Scientist: The target is a CheW-like domain-containing protein from Spirochaetota.

Target sequence: MAEAISGRYLTFVLADELFAVPVGRVEVVLEMQRVTRVPNALPFIRGVTNHRGSVIPVVDPLLRLEGVPVDLEADPAIIVLQLDFSGEALSIGMLADGVREVMDLEQSMIEAPPRLGGRMDSRFIQGIGKTPGGFVVILDLDAAFAATSDGVAS

Starting minibinder: RIRKMLEEDSKELLKLASDKLNEHFSDETAKQIIIIIEFFLGDNGKDEEKVEEVVDFFIEFFKEQ

Folding the sequences together gives this model.
């Protein structure tokens, strides 16, 4: 499990909690747009959307972490991210209840993920950022969305 | 050894899916769709029926463009 490192992070909200991903993985933030369901997709995949003529998968981090879907009717943001999937760059859209600011996290501000037994699946958490404004959960994007499992769903 | 054989079957199935997509799309577009299908299905990419459903979905989805 790779530990989170210091750097710049884009912060966003899921279910009133603050999360972060490395800003270098972010391509663009989109307003909510039509997401079309795809048959047989993995549970955390809400579907596809069209961005500038390209198809991008739309994933639900809240559903992945806590088993609760993001409410599409509440007009969430779609954060377009780059994953490394099977040796190829893949753009995906990640749902967020709202996007916040970019912040710098120093290594001294970052702690290991909380111990198992909480409601969040710690396999998908890279670390916790301690900021003057509170805690921020650092997602492990590749673990959450790009890892293949041995057929264990969720 | 058995796992290796199953991985080869999955690659064969995605190759056939790619051929079907090339009947409707350019090589570049078909390659993008294949990567997305692999991402969507995970281990379900070894199930011919599930792959065919997703392929048919993408063919129809792009017709709505």

Colleague: The structures and binding effects here may be plausible, but all are computed, not measured.

Scientist: I'm thinking about L41T+Q65L for the binder. L41 rests against target N40, and Q65 hydrogen-bonds to target N50. Worth it?

Colleague: Probably not; binding is predicted to fall, so the starting design remains our reference. T41 only grazes target N40 and L42, while L65 meets target N50 without a hydrogen bond, which its side chain cannot form. Either change could be responsible.

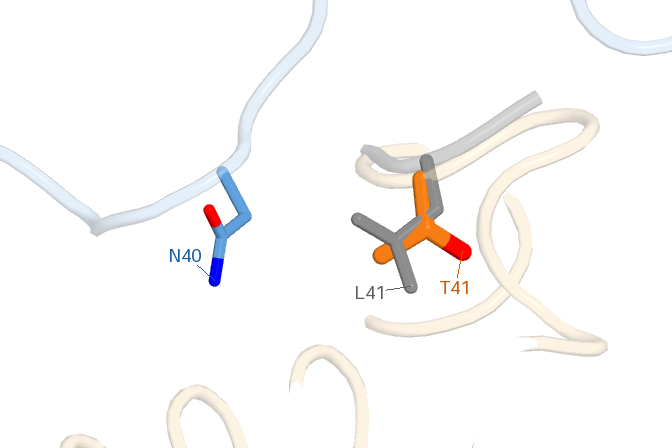
L41T beside target N40, with the old side chain gray, the new one orange and target residues blue. Each close-up shows one of several predicted models, with close polar atoms joined by dashes; the description keeps to bonds found in a majority of the models.

Scientist: Binder I36, in helix 2, lies against target V55 and P57. Would you expect I36L to loosen the hold?

Colleague: No, it is predicted to tighten it, and I36L becomes the reference. Leucine keeps the same partners. Binder I35 gains target F85, while binder F39 and F58 lose target F145 and V48, respectively. The contacts don't settle why it helps, though leucine generally suits a helix better.

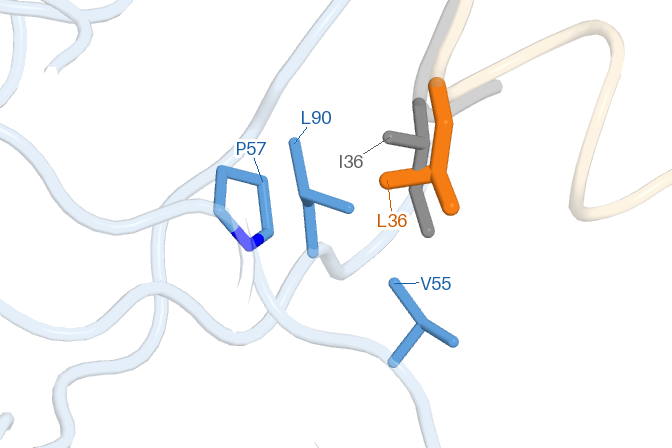
I36L with target V55, P57 and L90.

Scientist: In helix 3, binder E53 hydrogen-bonds to target N40. Does E53Y lose or gain affinity relative to the reference?

Colleague: It loses predicted affinity. Tyrosine leans on target P39 instead, and binder K50 loses its backbone hydrogen bond to target N40. The bulky ring may fit poorly beside this loop.

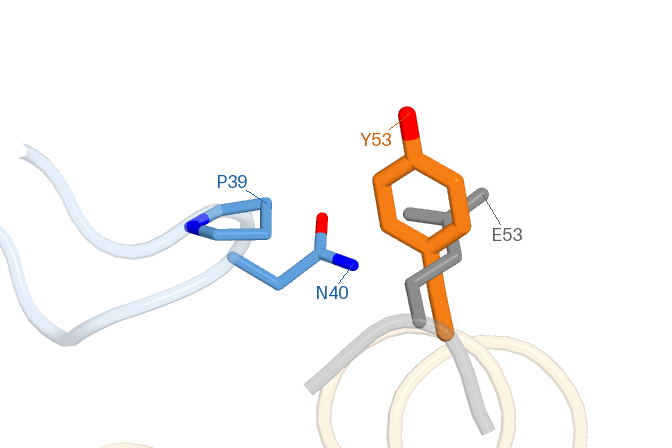
E53Y with target P39 and N40.

Scientist: Binder F40 touches target V38, A41, I45, V48 and P57, and makes a backbone hydrogen bond with target L42. Does F40K leave affinity intact?

Colleague: No, predicted affinity drops sharply, and the binder has no reliable placement. Burying a charge among those nonpolar side chains is probably too costly.

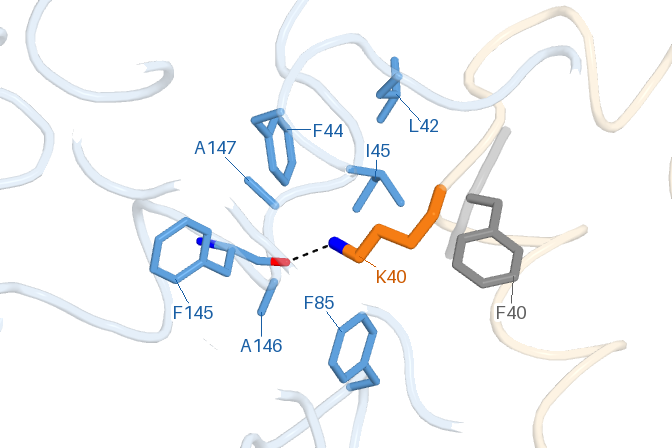
F40K with target residues including L42, I45, F85 and F145.

Scientist: Binder F57 spans target T36 through P39 plus V48, and binder F62 touches target V55. Is F57M+F62L something I'd regret ordering?

Colleague: Probably; modelled binding gets worse. L62 keeps target V55, but M57 retains only target V38 and P39. That suggests a broad ring covers this stretch better, although the changes aren't separated.

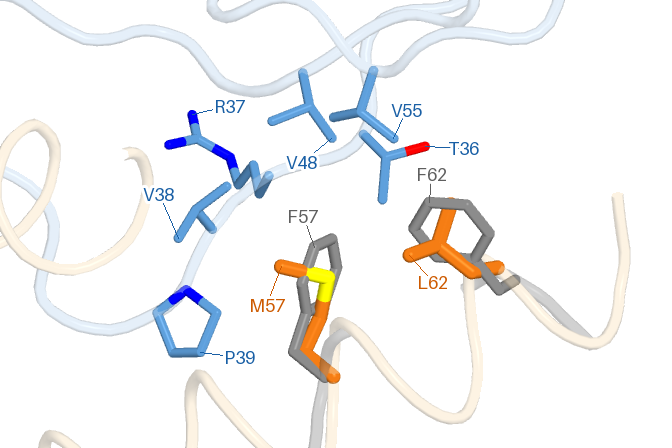
F57M+F62L with target T36 through P39, V48 and V55.

Scientist: Binder L41 contacts target N40, and binder F58 just brushes target V55. Does L41I+F58V reduce affinity?

Colleague: No, predicted affinity seems steady, so we keep the reference. I41 skims target L42 and V58 has no lasting partner. Neither original side chain appears essential.

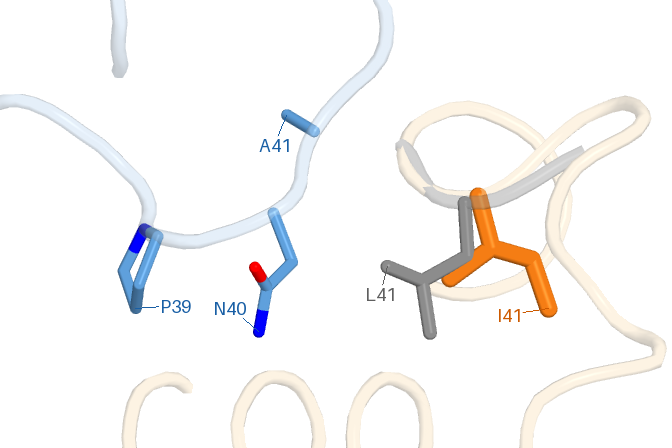
L41I near target P39, N40 and A41.

Scientist: What about E38R+F39Y? Binder E38 touches target F85, while F39 nestles among target I45, P57, V59, L83, F85, L90 and I92. Worth it?

Colleague: Not for binding; no change is expected. R38 still meets target F85. Y39 keeps the hydrophobic contacts and adds a hydrogen bond to the backbone of target F145, which may merely repay the cost of burying a hydroxyl.

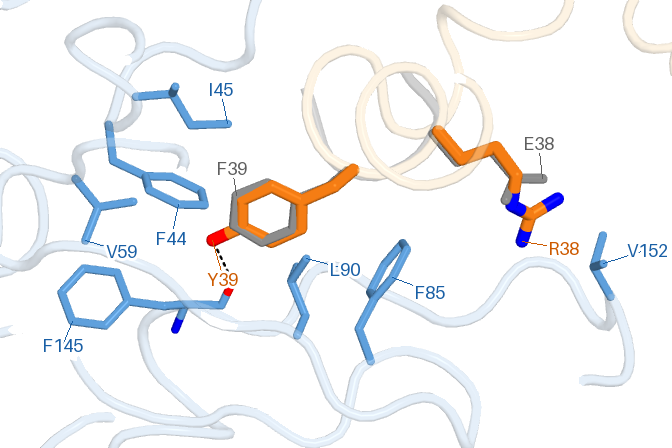
E38R+F39Y with target residues including I45, V59, F85, L90 and F145.

Scientist: Binder E64 has no consistent partner on the target. Would E64K loosen the hold?

Colleague: No, the predicted hold is about the same. Lysine finds no partner either, which probably explains why reversing the charge matters so little.

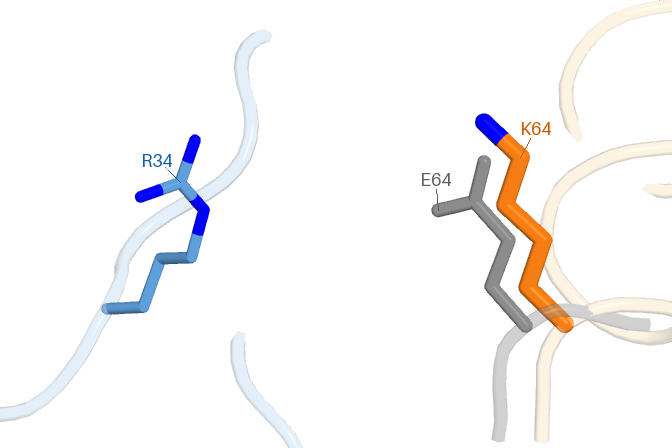
E64K with target R34.

Scientist: Binder F39 fills that hydrophobic pocket, and F58 brushes target V55. Does F39H+F58Y lose or gain affinity?

Colleague: It loses affinity in the prediction. Y58 settles against target V55, but H39 keeps only target F85. The binder repositions, and its F40 leaves target V38, A41 and V48. Polar histidine may suit the pocket poorly, but Y58 could also be responsible.

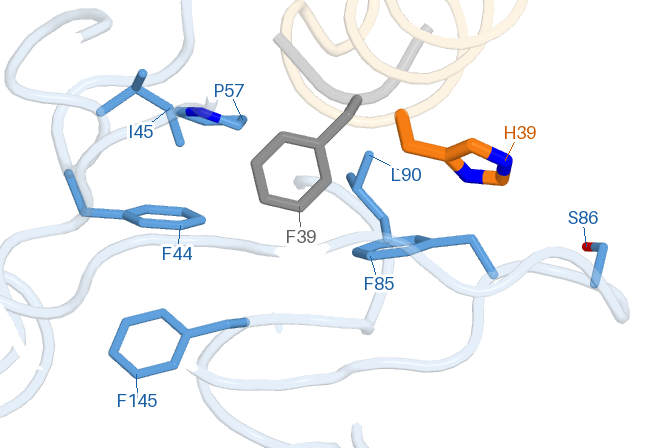
F39H with target residues including I45, P57, F85 and L90.

Scientist: Take the same pocket residue, binder F39, together with the partnerless E64. Does F39S+E64Y leave affinity intact?

Colleague: Yes, surprisingly, predicted affinity is roughly intact, though the reference stays. S39 touches only target F85, and Y64 has no regular contact. The binder sits differently, with its F40 reaching target F85 and its K31 forming a salt bridge with target E88. These may compensate, so lost pocket contacts alone can't explain the histidine variant.

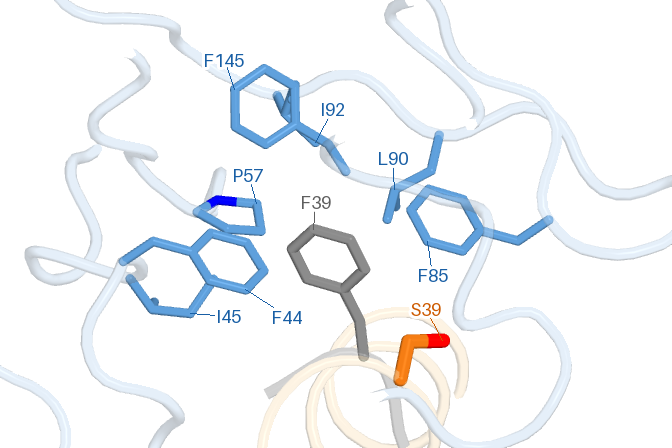
F39S with target residues including I45, P57, F85, L90 and I92.

Scientist: Binder I35 touches target F85, and K50 lies against target N40 with a backbone hydrogen bond. Would I regret I35M+K50W?

Colleague: Probably; predicted binding worsens. M35 contacts target L90 instead, and W50 stays beside target N40 without the bond. Binder L41 also loses that asparagine. Tryptophan may crowd the loop, but I can't isolate its effect.

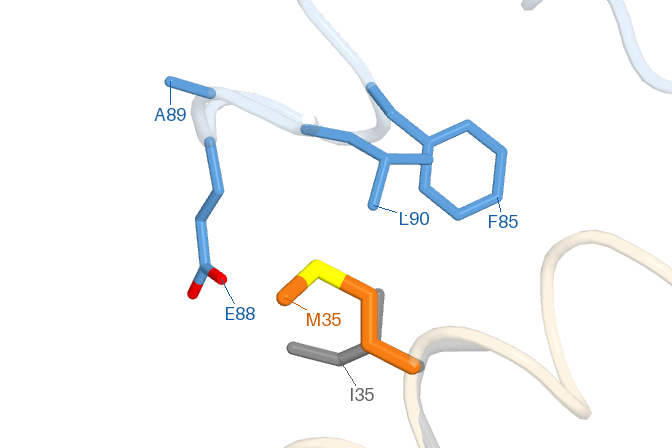
I35M with target F85, E88, A89 and L90.

Scientist: Binder E38 meets target F85, and V54 sits against target V38 and P39. Does E38M+V54R reduce affinity?

Colleague: Yes, predicted affinity falls steeply, with no trustworthy arrangement of the complex. I suspect the long, charged arginine, which replaces a small side chain at a nonpolar contact, but M38 can't be cleared.

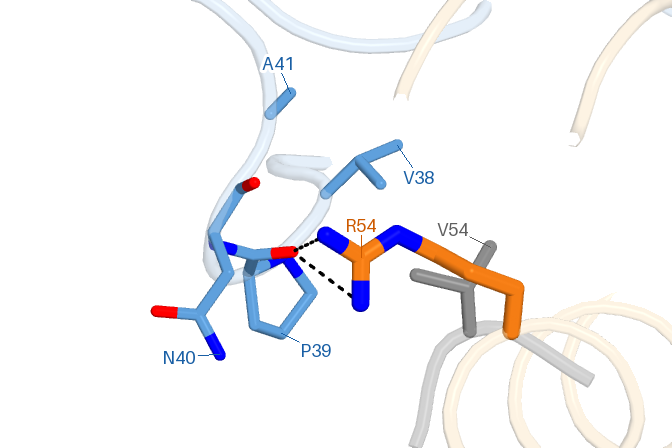
V54R with target V38, P39, N40 and A41.

Scientist: I'm considering F61Y. Binder F61, in helix 3, covers target T36, V48 and V55. Worth it?

Colleague: Probably, yes. A gain is predicted, and F61Y joins I36L in the reference. The ring keeps the same partners. Its hydroxyl may suit the partly polar surroundings, but no new hydrogen bond appears to explain the gain.

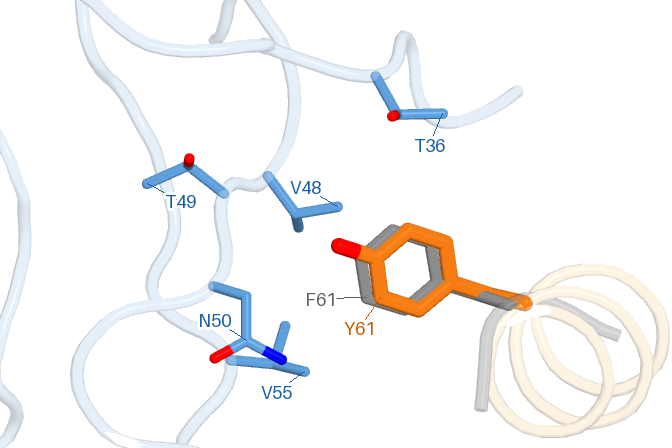
F61Y with target T36, V48, T49, N50 and V55.

Scientist: Binder E7, in helix 1, makes no regular target contact. Would E7P loosen the hold?

Colleague: No, the computed hold is essentially unchanged, and the reference stands. P7 is also away from the target. Proline can disrupt helices, though, so this says little about the binder's stability.

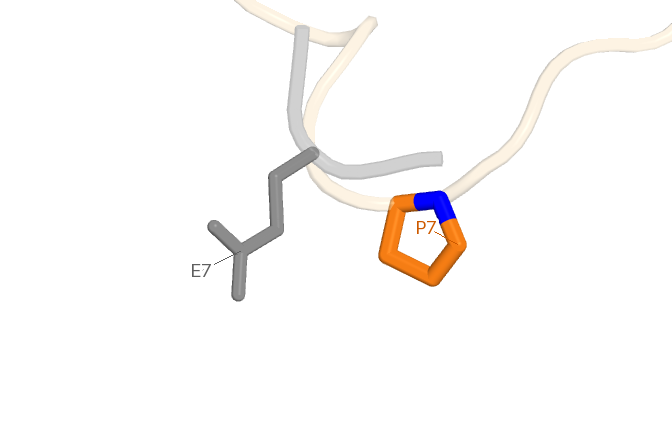
E7P, with the old binder overlaid on the new pose and no target residue near enough to draw.

Scientist: Back to binder E53 and its hydrogen bond with target N40. Does E53A lose or gain affinity?

Colleague: Neither, by prediction, so E53 stays. Alanine only grazes target P39 and N40, and binder K50 again loses its backbone bond. Those hydrogen bonds thus seem dispensable, pointing to bulk as tyrosine's problem.

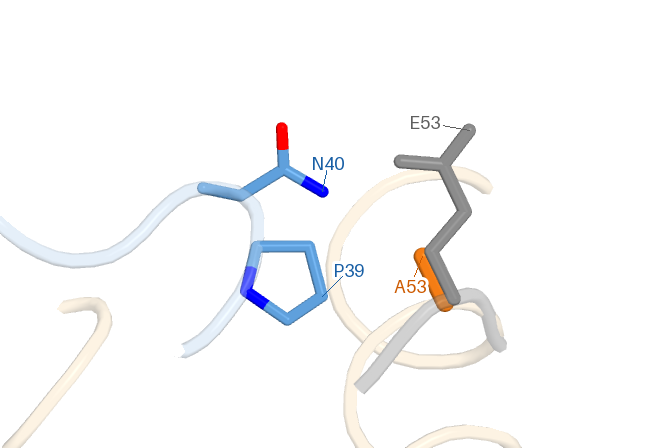
E53A with target P39 and N40.

Scientist: Binder I35 rests on target F85. Does I35F leave affinity intact?

Colleague: Yes, modelled affinity holds about level, and we keep I35. The ring reaches target E88 and L90 as well as F85, so touching more residues needn't improve a design.

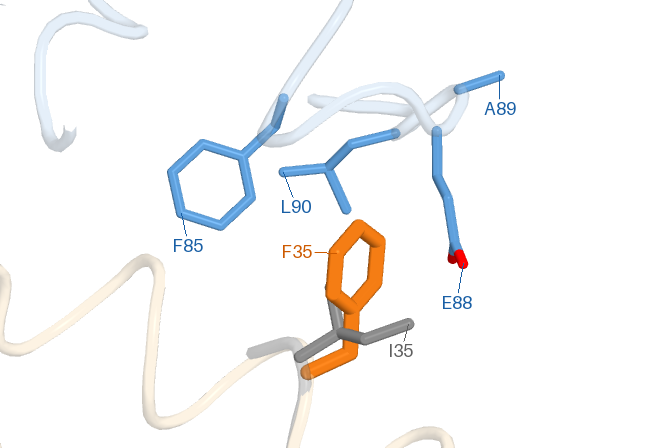
I35F with target F85, E88, A89 and L90.

Scientist: In the current reference, binder L36 lies against target P57. Is L36T something I'd regret?

Colleague: Very likely; predicted binding gets much worse. Threonine still touches target P57, and binder F39 even regains target F145, so the contacts don't explain it. Threonine is smaller, more polar and less favorable in a helix, and any of those could matter.

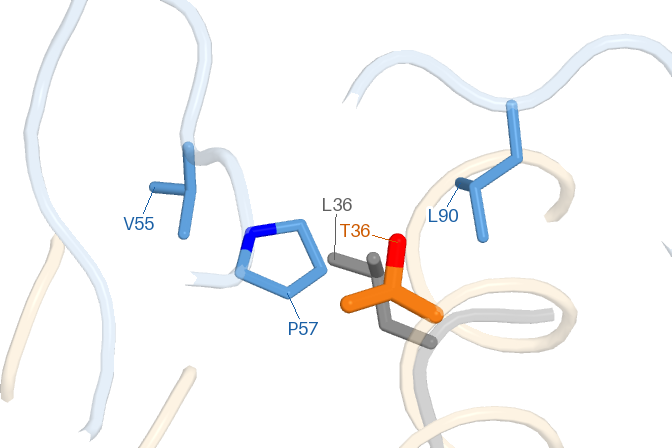
L36T with target V55, P57 and L90.

Scientist: Binder I35 meets target F85, while F40 contacts target V38, A41, I45, V48 and P57 and bonds to the L42 backbone. Does I35L+F40I reduce affinity?

Colleague: No, predicted affinity increases, and both changes enter the reference. L35 touches target F85, E88 and L90. I40 keeps the backbone bond and every partner except target V48, which binder F58 picks up. Binder N44 gains a hydrogen bond to the backbone of target N40. Position 40 seems to need nonpolar character more than a ring, but neither change can take sole credit.

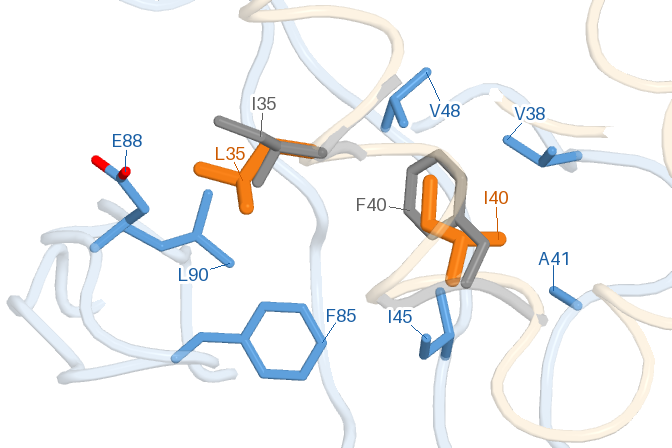
I35L+F40I with target V38, A41, I45, V48, F85, E88 and L90.

Scientist: How about L41I+K46G? Binder L41 touches target N40, and K46, in a loop, has no stable target contact. Worth it?

Colleague: Not for binding; little change is expected, so the reference stays. I41 still meets target N40 and G46 remains unpartnered, consistent with both sites tolerating these changes.

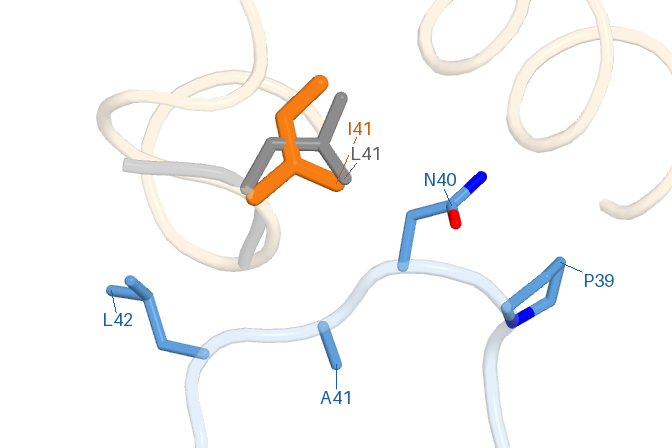
L41I with target P39, N40, A41 and L42.

Scientist: Which design comes out best overall?

Colleague: The one carrying I35L+I36L+F40I+F61Y. It is predicted to bind far better than the start, with a confidently modelled interface.

Final sequence: RIRKMLEEDSKELLKLASDKLNEHFSDETAKQIILLIEFILGDNGKDEEKVEEVVDFFIEYFKEQ

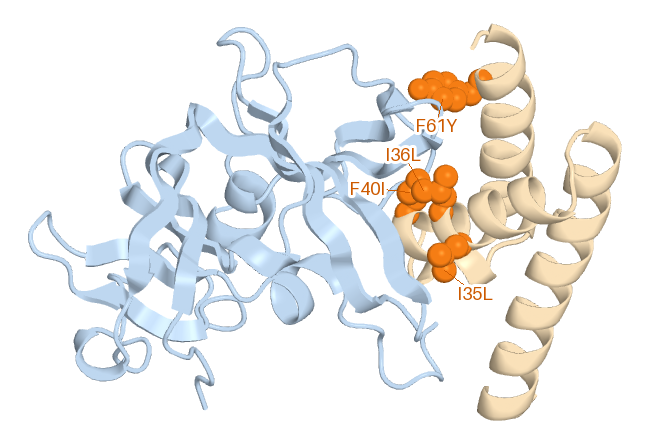
The final complex, with the target pale blue, the binder pale orange and side chains that differ from the start as orange spheres.

Scientist: So what does this target want from a binder?

Colleague: The predictions favor hydrophobic coverage from helices 2 and 3. In helix 2, that means leucine at binder position 36, against target V55 and P57, and a nonpolar residue at 40, between target V38, I45 and P57. Isoleucine there does well alongside leucine at 35, which meets target F85 and L90. Phenylalanine or tyrosine at binder 39 fills the neighboring pocket, although a repositioned binder manages with serine.

In helix 3, they favor tyrosine at 61, over target T36, V48 and V55. More tentatively, they favor keeping valine at 54 and phenylalanine at 57 against target V38 and P39. Binder positions 7, 46 and 64 look permissive.

The clearest things to avoid in the binder are lysine at 40, threonine at 36 and tyrosine at 53. Arginine at 54 and tryptophan at 50 are also suspect, though each appears only with another change. Extra contacts or hydrogen bonds alone don't reliably improve predicted binding.